Nanobody design against the trilactone hydrolase IroD

The target was the trilactone hydrolase IroD from Enterobacteriaceae.

Target sequence: MLAGQSLGGVTALMAARHAPESFGLVLSHSPSMWWTPDNRNRPDHFSAEERSWVSEHVLSAPSPAVRTHLCVGSLEGSTVPQVKQLHEKLRAAGVESHCSVYTGGHDYAWWRGALIDGLRLLPR

Starting nanobody, numbered sequentially along the chain: QVQLQESGGGLVQAGGSLRLSCAASGFTISDYIMGWYRQAPGKEREFVAAIFPFGFPIYADSVKGRFTISRDNAKNTVYLQMNSLKPEDTAVYYCAAIKGGYGTIDVYWGQGTQVTVSS

The predicted pose of the binder on its target:
Amino acid sequence: MLAGQSLGGVTALMAARHAPESFGLVLSHSPSMWWTPDNRNRPDHFSAEERSWVSEHVLSAPSPAVRTHLCVGSLEGSTVPQVKQLHEKLRAAGVESHCSVYTGGHDYAWWRGALIDGLRLLPR
Amino acid sequence: QVQLQESGGGLVQAGGSLRLSCAASGFTISDYIMGWYRQAPGKEREFVAAIFPFGFPIYADSVKGRFTISRDNAKNTVYLQMNSLKPEDTAVYYCAAIKGGYGTIDVYWGQGTQVTVSS
């Protein structure tokens, strides 16, 4: 299992993309869908219609061995539709994906509760 | 004090190799995306390579197959192995540490090391 929030949520998704047999459960909370390696993007200037480097690279090698749980706060602007689009594209590619939108923003308190819930998904 | 210190730059003939190092102090790199960026005179700084905490590298198209980024978390150090160097690789190379913050990212930069590739 890998779990991460914000840029750590991007890291968790990328780790599972590269090593799906080693990281079969991903908990990605409010991932920074706007991030690019050149560090030029900002969340407040990234639209729902822009191509996400994160989404493209995660989807470049989808694996049925990976179970993905995405969550995002309702107040996180374009990250909300970007996460929902990633979720739908993962499902279309045959990847088990779950997506939750919680009331709130970029929130560590919510992410801790979601992590605890996600730990209950691990096999014994 | 948080610092990134690059080393290993210098003058090299085209086709040659150099290995850059970036030693971090004042923090541990284990949770950071670590990267290398470069700036040639009169140009904007451009992405070269980055490596995720779990060891997943990404490269600019211009350096794929020639450059290799690696990290050694135990030594708190990131490396860039540069092979088959071309004059177009001449630049100041900067190490960067990238971490997500509350709604933003934080990028910490090194001071840079000069790489000069002569024909």
């Amino acid at each position: 299992m890998l779990a991460g929030q914000s840029l750590g949520g991007v890291t968790a998704l990328m780790a599972a993309r590269h090593a799906p047999e080693s990281f079969g459960l991903v908990l990605s909370h409010s991932p920074s869908m706007w991030w690019t390696p050149d560090n030029r993007n900002r969340p407040d200037h990234f639209s729902a219609e822009e191509r996400s480097w994160v989404s493209e690279h995660v989807l470049s090698a989808p694996s049925p061995a990976v179970r993905t749980h995405l969550c995002v706060g309702s107040l996180e602007g374009s990250t909300v539709p970007q996460v929902k689009q990633l979720h739908e594209k993962l499902r279309a590619a045959g990847v088990e994906s779950h997506c939750s939108v919680y009331t709130g923003g970029h929130d560590y308190a919510w992410w801790r509760g979601a992590l605890i819930d996600g730990l209950r998904l691990l096999p014994r | 004090q948080v610092q990134l210190q690059e080393s290993g730059g210098g003058l090299v003939q085209a086709g040659g190799s150099l290995r850059l190092s970036c030693a971090a102090s004042g923090f541990t790199i284990s949770d950071y995306i670590m990267g290398w960026y470069r700036q040639a005179p009169g140009k904007e700084r451009e992405f070269v390579a980055a490596i995720f905490p779990f060891g997943f590298p990404i490269y600019a198209d211009s350096v794929k197959g020639r450059f290799t980024i690696s990290r050694d978390n135990a030594k708190n150090t990131v490396y860039l192995q540069m092979n088959s160097l071309k004059p177009e690789d001449t630049a100041v190379y900067y190490c960067a540490a990238i971490k997500g913050g509350y709604g933003t990212i934080d990028v910490y930069w090194g001071q840079g090391t000069q790489v000069t590739v002569s024909s």

All structures were computer-generated, and each edit's effect on binding was predicted from those models rather than measured.

1. The first design, P53S/V107H, came out about level with the starting nanobody in the prediction. In CDR2, P53 had rested against target T11, which serine only grazed. In CDR3, histidine packed against target N39, which V107 had hardly reached. The binder's F52 and F54 gained some contacts, while F54 left target L2. Two framework links were also lost: the hydrogen bond from Y37 to target N39 and the salt bridge from E44 to target R40. Gains and losses may have cancelled, and the starting nanobody remained the baseline.

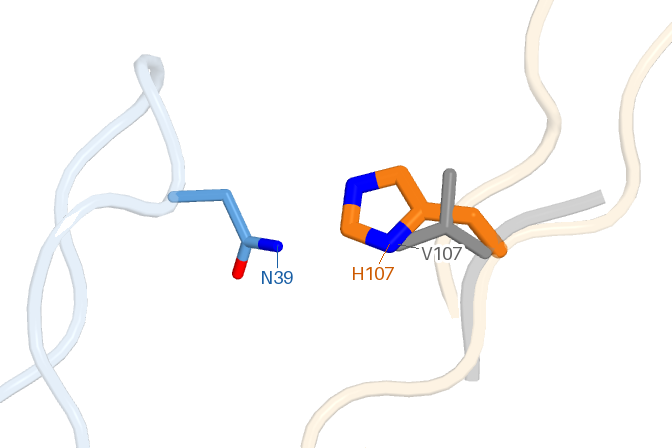
V107H is shown beside target N39, with the old side chain in gray, the new one in orange and the target residue in blue. Dashes in these pictures mark polar contacts in a single prediction; the discussion ignores those that don't recur across predictions.

2. I33F, in CDR1, underperformed the baseline by a wide margin in silico. Isoleucine had packed against target L7 and W35, but with phenylalanine the nanobody could not be placed reliably on the target. Both side chains are hydrophobic, so the likely difficulty was fitting a larger, rigid ring into this space.

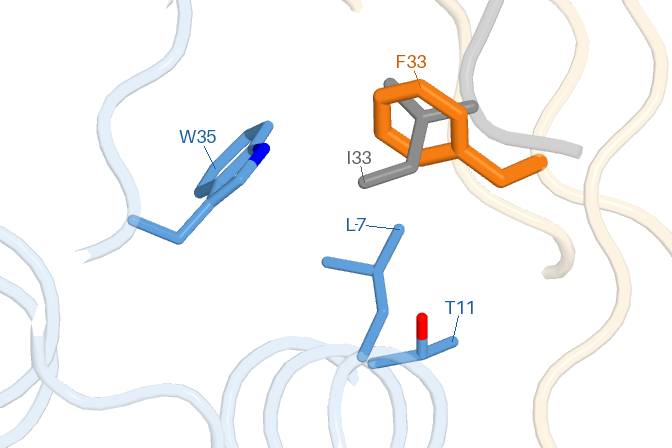
I33F is shown with target L7, T11 and W35.

3. F52P/G101P came out far behind in the prediction. F52 in CDR2 had lain against target T11, M14 and W35, whereas G101 in CDR3 had only brushed target S6 and H106. The variant gave no dependable model of the complex. Loss of the aromatic ring was a plausible cause, although either proline could also have distorted its loop.

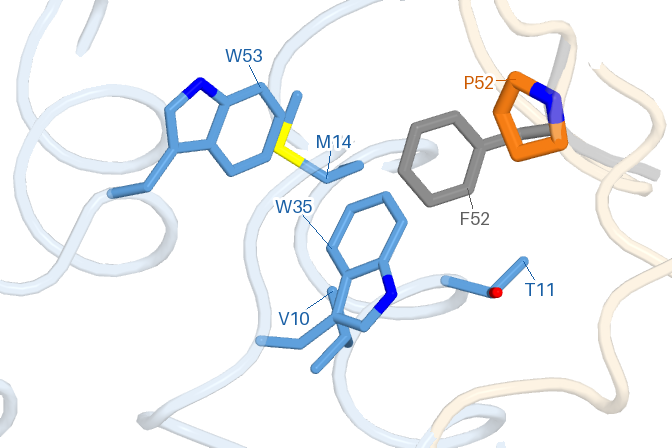
F52P is laid onto the earlier design's pose, with target V10, T11, M14, W35 and W53.

4. On its own, G101P outperformed the baseline in silico. Proline made only marginal contact with target S6. Elsewhere, binder I105 gained packing against target R42, and binder F47 lost its contact with target D38. These changes explained little, though proline may have helped by stiffening CDR3. The result pointed to F52P as the damaging edit in design 3, and G101P entered the baseline.

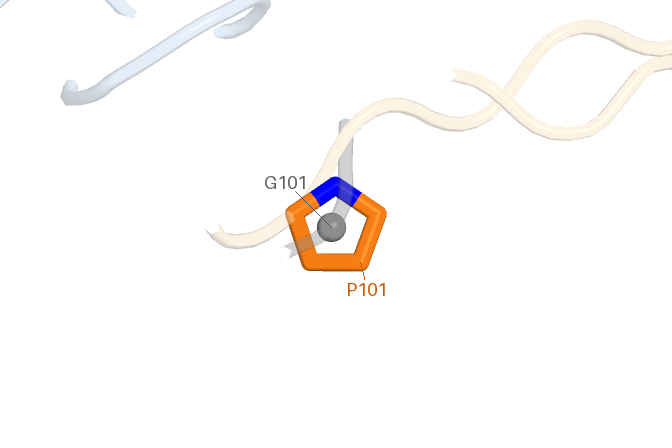
G101P is shown with no target residue near enough to be drawn.

5. With I33L/F56W, the nanobody fell far behind in the prediction. Leucine in CDR1 kept the contact with target W35 but lost L7. In CDR2, tryptophan retained the contacts of F56 with target M14, A15, H18 and F23, and added T11 and A19. A wider footprint therefore did not ensure a better design. Position 33 may have needed isoleucine's particular branching, or tryptophan may have crowded the target helix; the two effects were not separated.

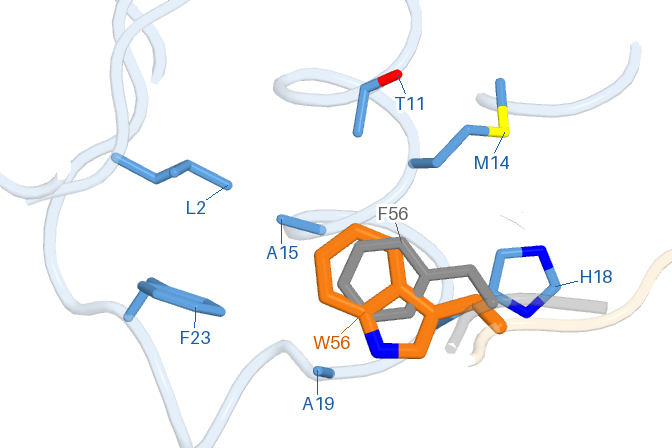
F56W is shown with target L2, T11, M14, A15, H18, A19 and F23.

6. P53L/V107Y underperformed in silico. Leucine scarcely reached target T11, against which proline had packed. Tyrosine kept valine's contact with target N39 and added a hydrogen bond to target W35. The nanobody also shifted, making some new contacts but losing those from its I33, Y37 and E44 to target W35, N39 and R40, respectively. That rearrangement may have cost more than it gained.

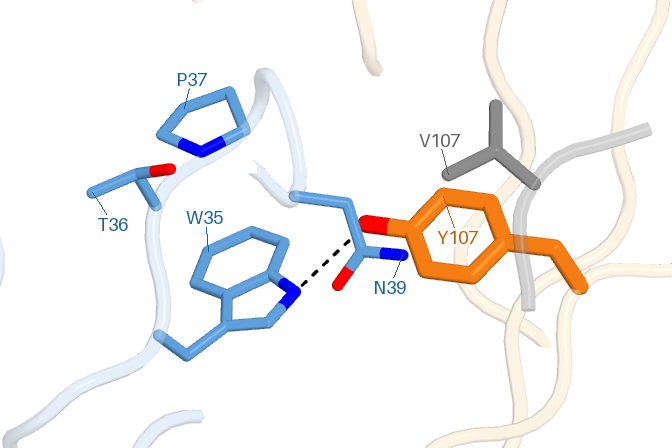
V107Y, from the paired edit, is shown with target W35, T36, P37 and N39.

7. V107Y alone also came out behind in the prediction. Tyrosine packed against target N39 and formed hydrogen bonds to target W35 and the backbone of P37, yet the framework links from Y37 to target N39 and from E44 to target R40 disappeared again. The large ring may have disturbed its neighbours. Since design 1 had lost the same links without falling behind, their loss was at most a partial explanation. The baseline kept V107.

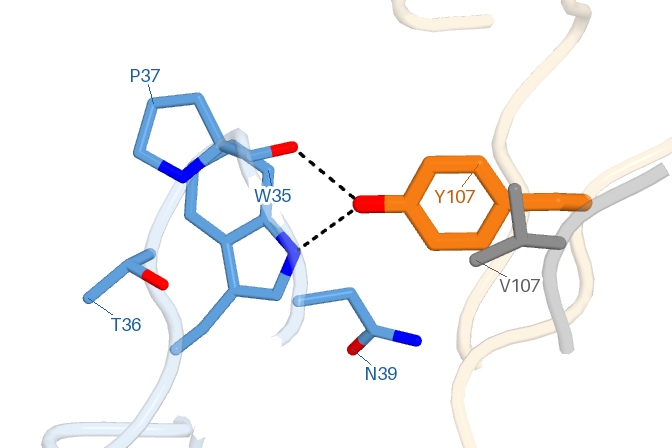
The single edit V107Y is shown with target W35, T36, P37 and N39.

8. The CDR3 pair G103Y/T104D came out ahead in the prediction. G103 had made a backbone hydrogen bond to target H106, and tyrosine instead packed against both H106 and P43. T104 had only skimmed target W34, whereas aspartate formed a salt bridge with target R42 and also contacted P43. An aromatic ring suits proline and histidine surfaces, and a carboxylate complements arginine, so either edit could have contributed. Both joined G101P in the baseline.

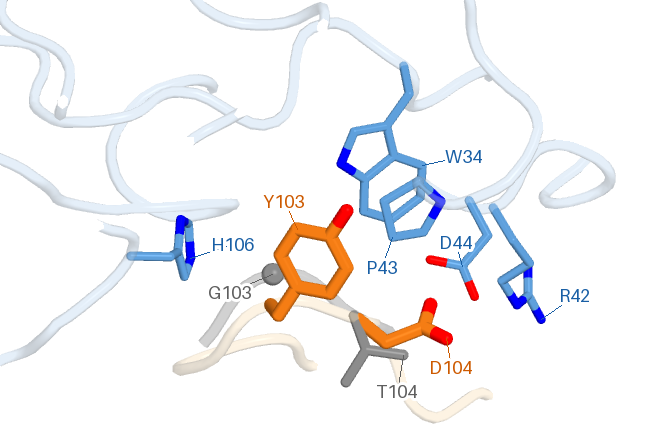
G103Y/T104D is shown with target W34, R42, P43, D44 and H106.

9. F56G/Y103H heavily underperformed the new baseline in silico, and no reliable binding arrangement emerged. Glycine removed the CDR2 ring that had covered target M14, A15, H18 and F23, while histidine replaced the tyrosine lying against target P43 and H106. Lost nonpolar packing at either site could have been responsible.

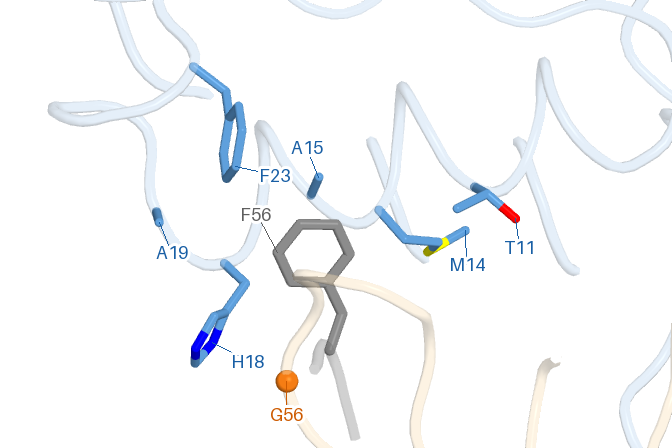
F56G is shown with target T11, M14, A15, H18, A19 and F23.

10. Y103H by itself came out behind in the prediction. Histidine still met target H106 but no longer reached P43. Binder D104 also lost target P43, and binder F56 lost target M14. The larger tyrosine apparently spanned this site better, and it was retained. The milder setback suggested that F56G had added substantially to the loss in design 9.

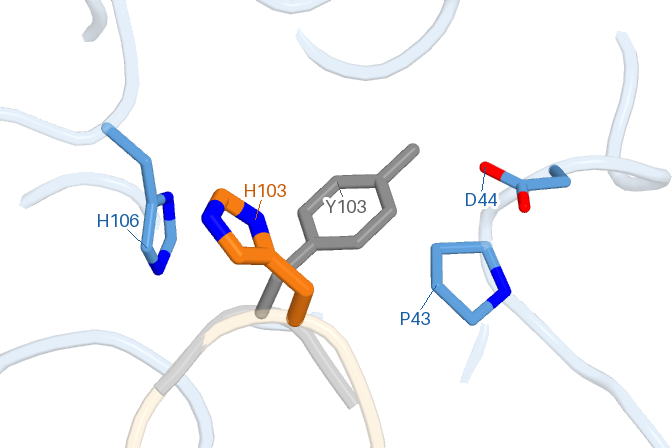
Y103H is shown with target P43, D44 and H106.

11. The prediction put F52H/G100M far behind the baseline. F52 had packed against target V10, T11, M14 and W35, and G100 in CDR3 had sat at the edge of contact with target S6 and L7. The variant's position on the target was too uncertain to interpret. Histidine may have been too polar for the first site, or methionine too bulky for the second.

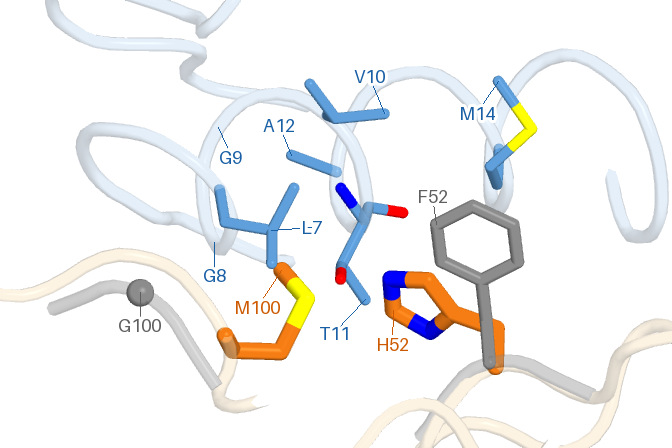
F52H/G100M is laid onto the earlier design's pose, with target L7, G8, G9, V10, T11, A12 and M14.

12. F56E underperformed severely in silico. It replaced the ring against target M14, A15, H18 and F23 with a charged side chain, and no trustworthy complex was obtained. Burying a carboxylate on a mostly nonpolar surface is costly. Together with design 9, this suggested that the patch needed a sizeable hydrophobic partner.

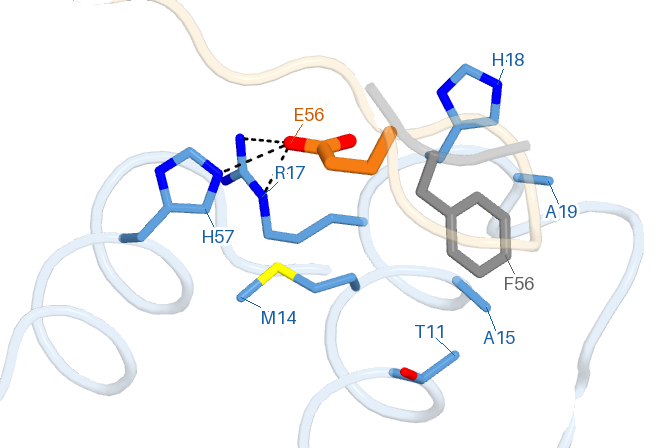
F56E is shown with target T11, M14, A15, R17, H18, A19 and H57.

13. K99E/P101E, in CDR3, outperformed the baseline in silico. Like the residues they replaced, E99 only grazed target L7 and E101 only grazed target S6. The gains appeared nearby: binder G100 formed a backbone-to-backbone hydrogen bond with target L7, and binder Y103 formed a hydrogen bond with target D44, although binder F52 lost target V10. The edits may have acted indirectly, through loop shape or overall charge, and neither could be credited alone. Both were carried forward, replacing the earlier proline at 101.

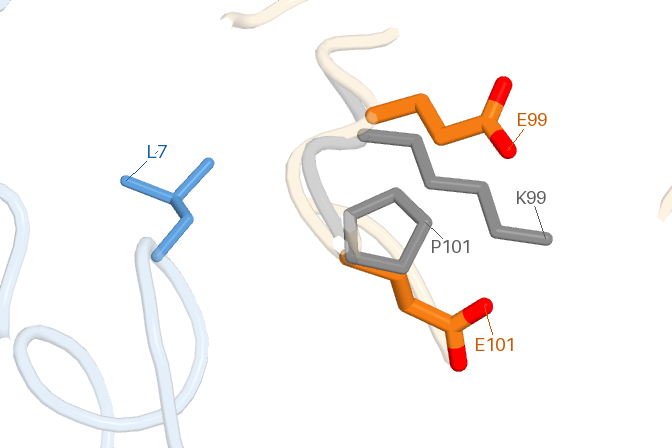
K99E/P101E is shown with target L7.

14. F54W/Y103Q came out far behind this baseline in the prediction. F54 in CDR2 had packed against target L2, T11 and F23, while Y103 had engaged target P43, D44 and H106. The variant could not be positioned with confidence. Tryptophan may have been too large, and glutamine, although able to form hydrogen bonds, lacked tyrosine's flat packing surface. Their shares of the loss remained unknown.

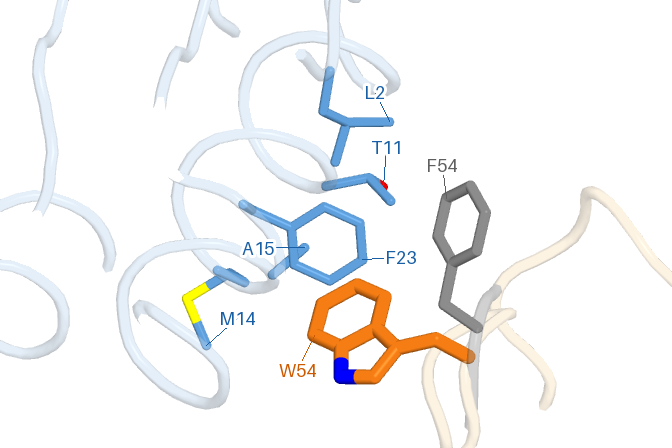
F54W is shown with target L2, T11, M14, A15 and F23.

15. In silico, the CDR3 edit I105P underperformed. Isoleucine had packed against target W34, W35, N39 and R42. Proline kept W34, reached L7 and made a backbone hydrogen bond to R42, but gave up the other packing. Binder Y102 also lost its backbone hydrogen bond to target S6, and binder V107 lost target N39. Proline probably filled the site less well and constrained the loop unfavorably, so I105 stayed.

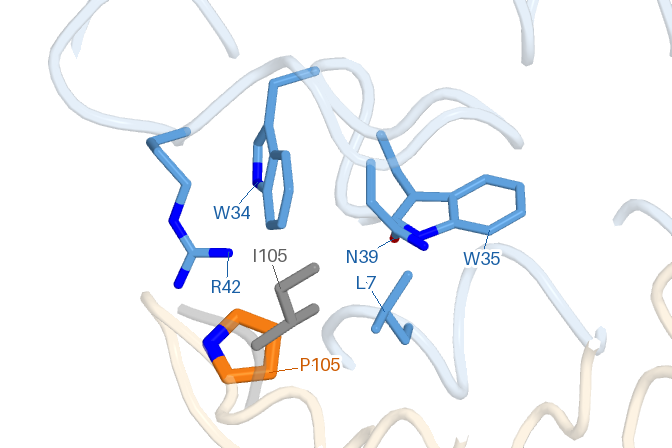
I105P is shown with target L7, W34, W35, N39 and R42.

16. Y102S, also in CDR3, finished roughly even with the baseline in the prediction. Tyrosine had made a backbone hydrogen bond to target S6, whereas serine only brushed target S6 and H106. The ring therefore seemed to contribute little at this stage. The edit was not carried forward.

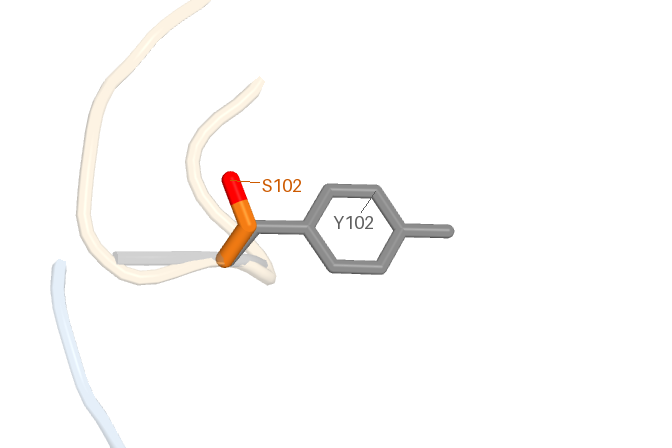
Y102S is shown with no target residue near enough to be drawn.

The best design overall was design 13, which carried K99E/G101E/G103Y/T104D relative to the starting nanobody. It came out far ahead of the start in the prediction, and its interface was modelled with confidence.

Final sequence: QVQLQESGGGLVQAGGSLRLSCAASGFTISDYIMGWYRQAPGKEREFVAAIFPFGFPIYADSVKGRFTISRDNAKNTVYLQMNSLKPEDTAVYYCAAIEGEYYDIDVYWGQGTQVTVSS

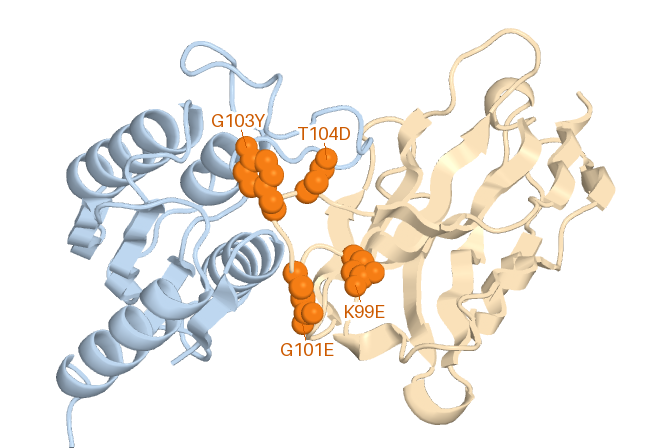
The final complex is shown with the target in pale blue, the binder in pale orange and the side chains that differ from the start as orange spheres.

For this target, the predictions favored a closely fitted hydrophobic surface. Binder F52, F54 and F56 covered the target helix around T11 and A15 and its surroundings, while binder I33 and I105 supplied branched aliphatic side chains against target W35. In CDR3, the favored combination was tyrosine at 103 against target P43, D44 and H106, aspartate at 104 facing target R42, and glutamates at 99 and 101 flanking a glycine whose backbone bonded to target L7. The best design also kept framework Y37 and E44 linked to target N39 and R40, and position 102 tolerated a small polar residue.

The predictions disfavored phenylalanine at binder position 33, glutamate at 56, histidine at 103, proline at 105 and tyrosine at 107. Paired edits also cautioned, less directly, against removing or enlarging the CDR2 phenylalanine rings. Overall, they favored preserving the existing hydrophobic fit and adding complementary contacts through CDR3.